A nanobody against a helical site on a glycosyl transferase family 3 protein

A binder at this site has to cover a patch of methionine, leucine, valine and phenylalanine side chains while accommodating the acids and amides beside it. Burying the oily part is favorable in principle, but polar groups that lose their water need new partners. The site, built from helices and adjoining loops, belongs to a glycosyl transferase family 3 N-terminal domain-containing protein from Gammaproteobacteria.

Target sequence: MQDDDIMTGEMLVEAVENQLADGNPIKVKETLMRLVMTGTPREEAIEMIACALSVEVFDVAKNEGEFNLKRYSENLDALPEMPWEADV

The starting binder was a 123-residue nanobody: QLQLQESGPGLVKPSETLSLTCTVSGGSISNKSYGWGWIRQPPGKGLEWIGHILSLVVKWYNPSLENRVTISVDTSKNQFSLKLSSVTAADTAVYYCARGRITGFIILLIDVRGQGTLVTVSS

All structures and binding effects in this ranked series of variants were computed, not measured. Numbering runs sequentially along each chain and follows no antibody scheme. Each step was compared with the working design, meaning the best variant up to that point.

The first step was K32G in CDR1, where the binder's lysine lay against target E66 and F67 and shared a backbone hydrogen bond with F67. Predicted binding was better than that of the start, and the substitution was kept. Glycine gave up the packing but preserved the hydrogen bond, suggesting that the main chain supplied the useful interaction here.

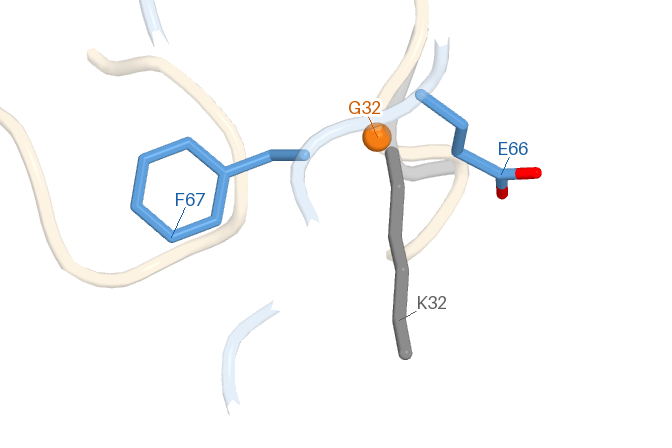
K32G beside target E66 and F67, with the old side chain in gray, the new residue in orange and target residues in blue. Only one of the repeated predictions is pictured each time, with dashes for its possible hydrogen bonds; the text follows the consensus of the predictions, so the two can differ.

Next came V57D in CDR2. The binder's valine rested on target P25 and F67, with its backbone hydrogen-bonded to Q19. The substitution was predicted to be highly detrimental and was dropped. The variant could not be placed reliably on the target, perhaps because a carboxylate is costly to bury against proline and phenylalanine rings.

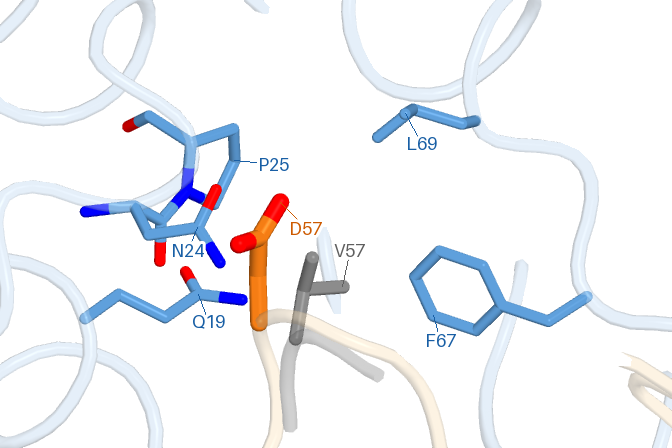
V57D laid onto the earlier pose, near target Q19, P25 and F67.

The third step combined W60K and R101K. Binder W60 packed against target M11, A15 and V57 and hydrogen-bonded to the M11 backbone, whereas R101 had no persistent target contact. The modelled interface was far less stable, so neither was kept. No dependable pose emerged. Losing the indole is the likelier cause, although the substitutions were not separated.

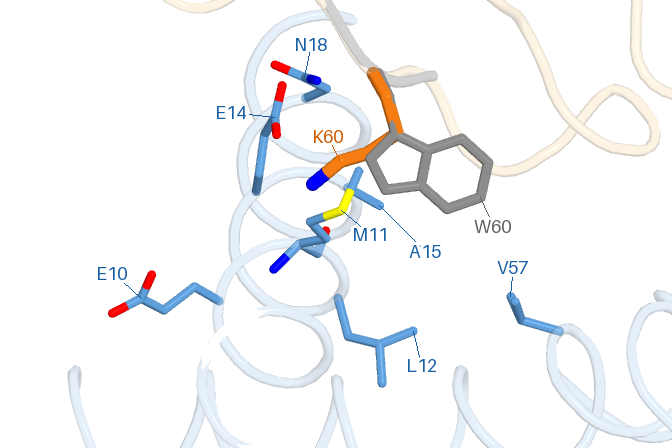
W60K laid onto the earlier pose, near target M11, A15 and V57.

W60F then put a smaller aromatic ring in place of the same tryptophan. Computed binding was far worse than that of the working design, and W60 stayed. Phenylalanine still reached target M11, A15 and V57, but it has no ring NH to donate to the M11 backbone, and the hydrogen bond from the binder's Y61 backbone to target E14 also disappeared. New packing by binder W49 on target M11 and binder I102 on target V60 apparently could not compensate.

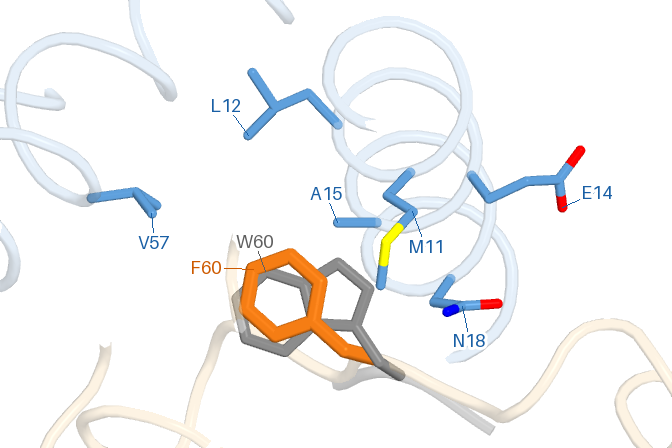
W60F with target M11, E14, A15 and V57.

In CDR3, F105G and I106L were made together. Binder F105 had touched target D4, while I106 sat among target T8, M11, L12 and V57. The variant behaved in the predictions as an improved binder, and both substitutions were carried forward. G105 only grazed T8 and M11, while L106 kept the isoleucine's partners and added target F58. Leucine's shape may suit this patch, or removing an oily ring from beside an aspartate may have helped, but neither can be credited alone.

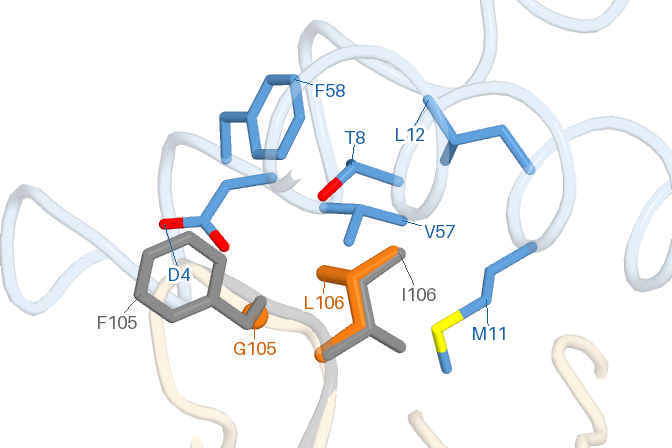
F105G and I106L with target D4, T8, M11, L12, V57 and F58.

The sixth step paired V57A, at the valine lying on target P25 and F67, with K59R. Binder K59 formed a salt bridge with target D22 and a backbone hydrogen bond to N18. In the model the pair seemed to hurt binding badly, and it was set aside. Arginine preserved both interactions, while alanine touched target N24 and lost P25, F67 and the bond to Q19. That points toward the alanine without clearing the arginine.

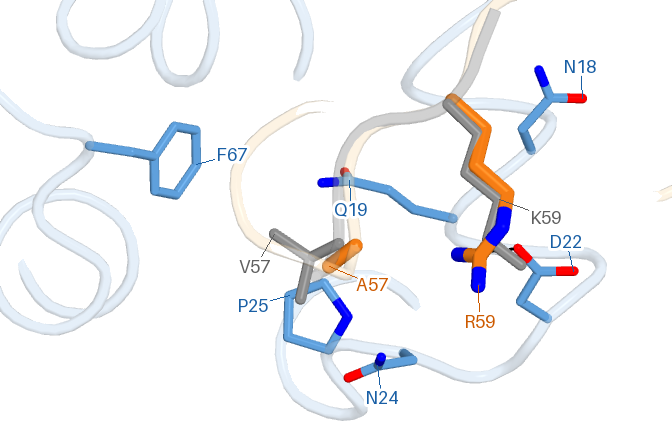
V57A and K59R with target N18, Q19, D22, N24, P25 and F67.

W60F was then tried alongside the altered CDR3, with the tryptophan still contacting target M11, A15 and V57. Predicted binding was worse than that of the working design, so W60 remained. The phenyl ring reached M11 and A15 but not V57, and the hydrogen bonds to target M11 and E14 were again absent. Binder E66 also came close to target E14, a potentially repulsive pairing. The same bonds vanished in both backgrounds, which suggests that the indole helps position the neighboring backbone.

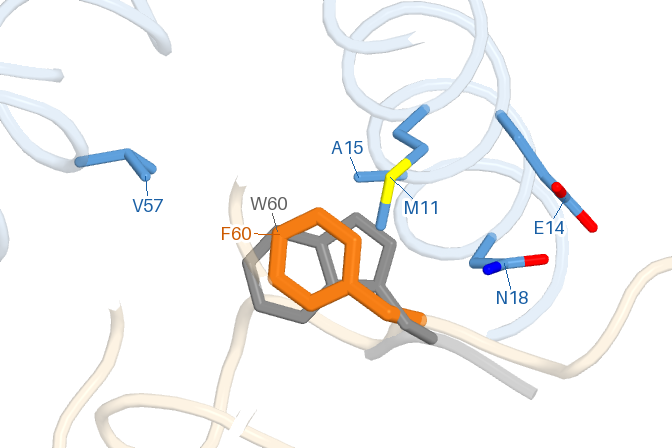
W60F near target M11, E14, A15, N18 and V57.

V58N and K59T followed, replacing the binder valine that lay on target L53 and F67 and the lysine paired with target D22. Together they were predicted to be strongly detrimental and were discarded. There was no trustworthy pose to inspect. Placing an amide on a hydrophobic surface and removing a salt bridge could each have contributed.

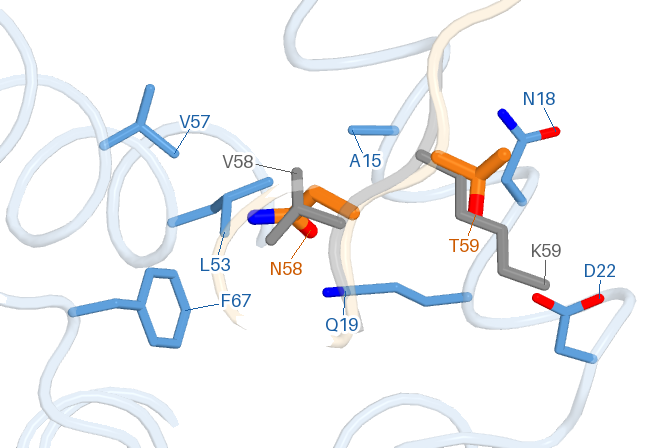
V58N and K59T laid onto the earlier pose, near target N18, D22, L53 and F67.

The ninth step, W60Y, exchanged the indole over target M11, A15 and V57 for a phenol. The computed interface was much less stable, and tryptophan was retained. The variant had no well-defined placement. Tyrosine can donate a hydrogen bond, but its hydroxyl sits differently from the indole NH and probably could not serve the same geometry.

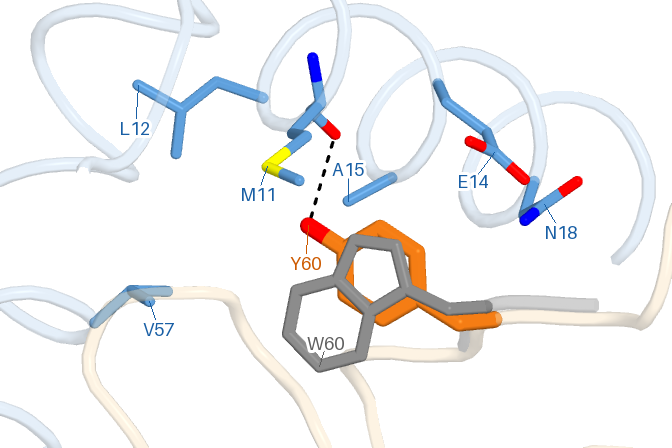
W60Y with target M11, A15 and V57.

L54K changed a CDR2 leucine that leaned on target V60 and F67. Modelled binding fell far below that of the working design, and the substitution was rejected. No reliable complex was obtained. The likely difficulty was bringing a charged amine onto nonpolar side chains that cannot replace its water.

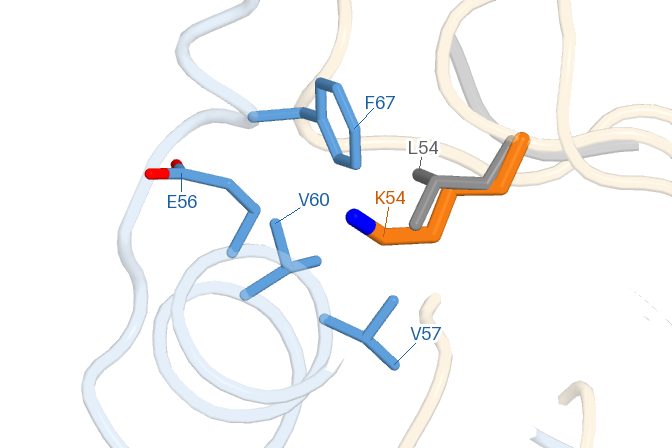
L54K laid onto the earlier pose, near target E56, V57, V60 and F67.

S33K was next combined with K59T. Binder S33 only brushed target V60, G65 and E66, while K59 held the salt bridge to target D22. The variant was predicted to be a severely compromised binder, and neither change was kept. K33 packed against target E66, T59 kept the backbone bond to target N18 and added a side-chain bond, and the backbone of binder L56 bonded to target N24. The missing salt bridge may have outweighed these gains, though K59T was never tested alone.

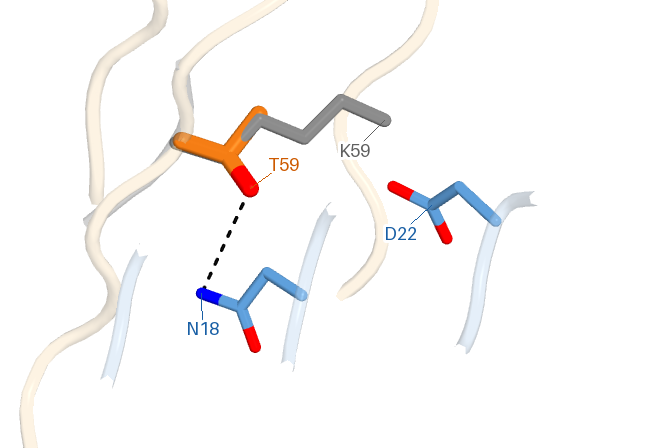
K59T with target N18 and D22.

L54W put a large aromatic group where the leucine met target V60 and F67. In the calculations it seemed to harm binding greatly, so leucine stayed. Tryptophan kept those partners and also reached target E56 and V57, but binder W60 lost target V57 and binder L106 lost target F58. The extra bulk plausibly made its own contacts at the expense of its neighbors' fit.

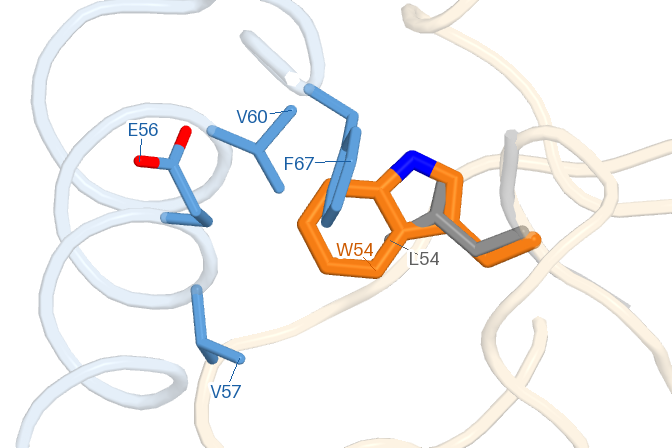
L54W with target E56, V57, V60 and F67.

The thirteenth step, S55G, removed a small CDR2 side chain that rested against target F67. Predicted binding was better than that of the working design, and glycine was adopted. G55 made only glancing contact with F67, but binder L54 now reached target V57. Extra room or backbone freedom may have let the loop settle more snugly.

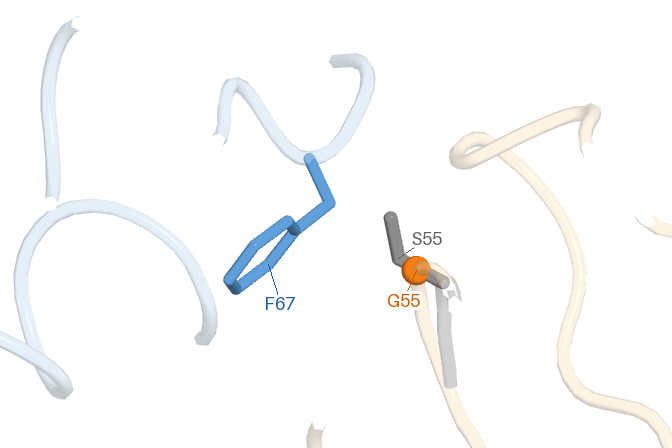
S55G beside target F67.

V57A was then made alone, shortening the binder valine that covered target P25 and F67. It was expected to be detrimental to binding and was not kept. Alanine preserved the backbone bond to target Q19 and touched N24, but no longer packed on either ring. Together with the aspartate result, this suggests that the position needs enough nonpolar bulk to span P25 and F67.

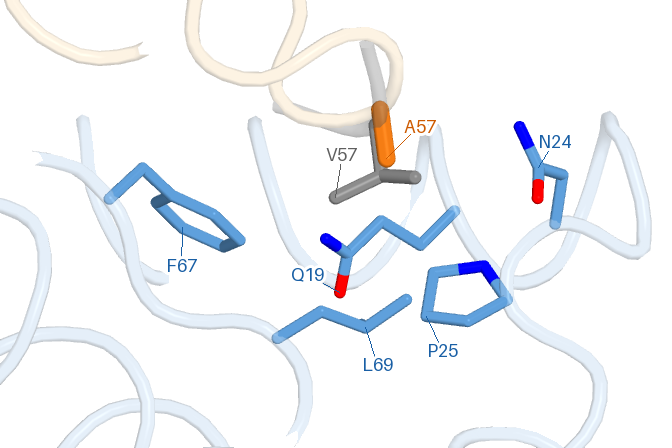
V57A with target Q19, N24, P25 and F67.

G55I placed a branched side chain on the glycine that skimmed target F67. The predicted interface was far less stable, and glycine remained. Isoleucine packed on target F67 and L69, while binder L54 lost target V57 and binder I102 lost target V60. As with L54W, a local gain seems to have disturbed the packing nearby.

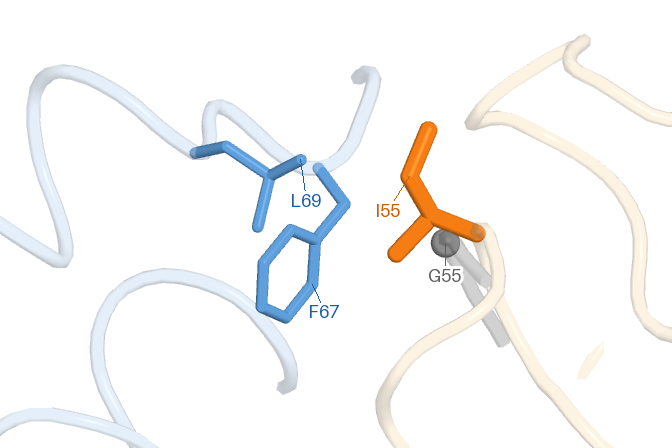
G55I with target F67 and L69.

G55N put a polar side chain at the same spot beside target F67. Computed binding was far worse than that of the working design, which was left unchanged. Asparagine lay against F67, but binder W60 lost target V57 and binder I102 lost target V60. Since serine, isoleucine and asparagine all ranked below glycine, space or backbone conformation probably mattered more than polarity.

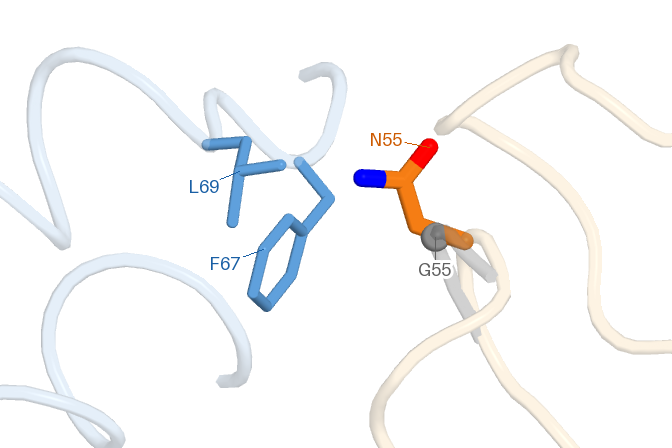
G55N with target F67 and L69.

G104N altered a CDR3 glycine in light contact with target T8, F58 and A61. The variant behaved in the model as a binder roughly equivalent to the working design and was not adopted. Asparagine gained contact with target K62, which apparently added little.

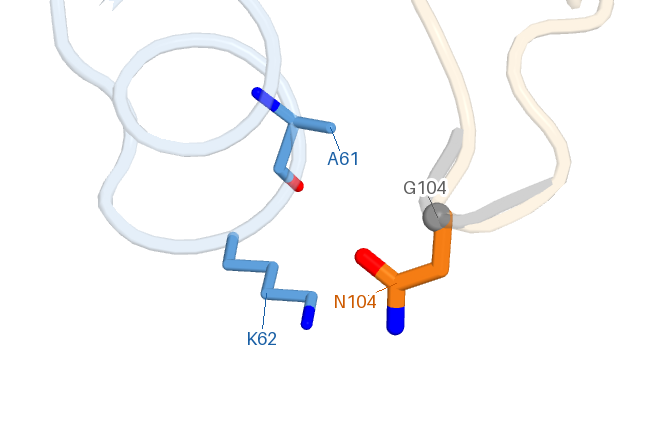
G104N with target A61 and K62.

G104S gave the same lightly engaged glycine a smaller polar side chain. It seemed to matter little for predicted binding, and glycine was retained. Serine also met target K62, while binder I102 lost its contact with target V60. The position appears to tolerate small polar residues, and losing that I102 contact was evidently not always costly.

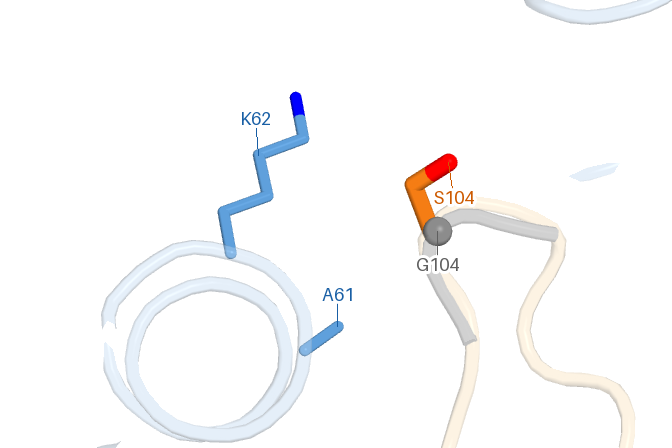
G104S with target A61 and K62.

The best design overall carried K32G, S55G, F105G and I106L. Its predicted binding was far better than that of the start, and its interface was modelled with confidence.

Final sequence: QLQLQESGPGLVKPSETLSLTCTVSGGSISNGSYGWGWIRQPPGKGLEWIGHILGLVVKWYNPSLENRVTISVDTSKNQFSLKLSSVTAADTAVYYCARGRITGGLILLIDVRGQGTLVTVSS

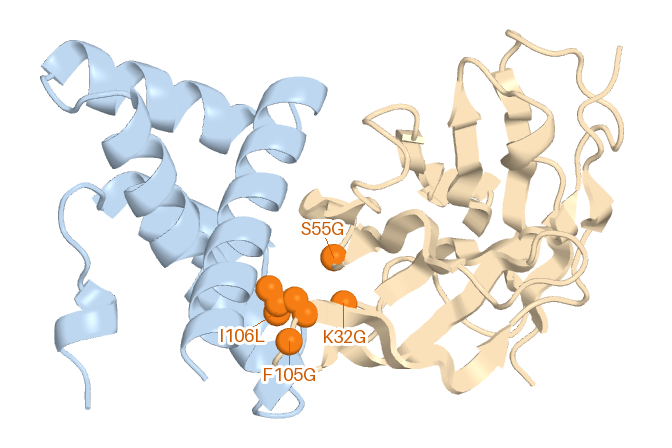
The whole final complex, with the target in pale blue, the binder in pale orange and the side chains that differ from the start as orange spheres.

The predictions favor a binder that covers this target's hydrophobic patch with closely fitted side chains, mostly from CDR2. Binder position 60 calls for tryptophan, which both packs on target M11, A15 and V57 and bonds to the M11 backbone. Medium-sized aliphatic residues, binder L54, V57 and V58, gather around target F67, while in CDR3, I102 meets target V60 and L106 covers target T8, M11, L12, V57 and F58. The binder backbone at positions 32, 57, 59 and 61 bonds to target F67, Q19, N18 and E14, respectively. A positive charge at binder position 59, facing target D22, looks worth preserving, although the evidence there, as at 58, 105 and 106, comes only from paired substitutions.

The predictions also favor glycine at binder positions 32 and 55 and allow small polar residues at 104. They argue against charge on the hydrophobic patch, smaller side chains at binder 57 or 60, and added bulk at 54 or 55, where new contacts came with the loss of others across the interface.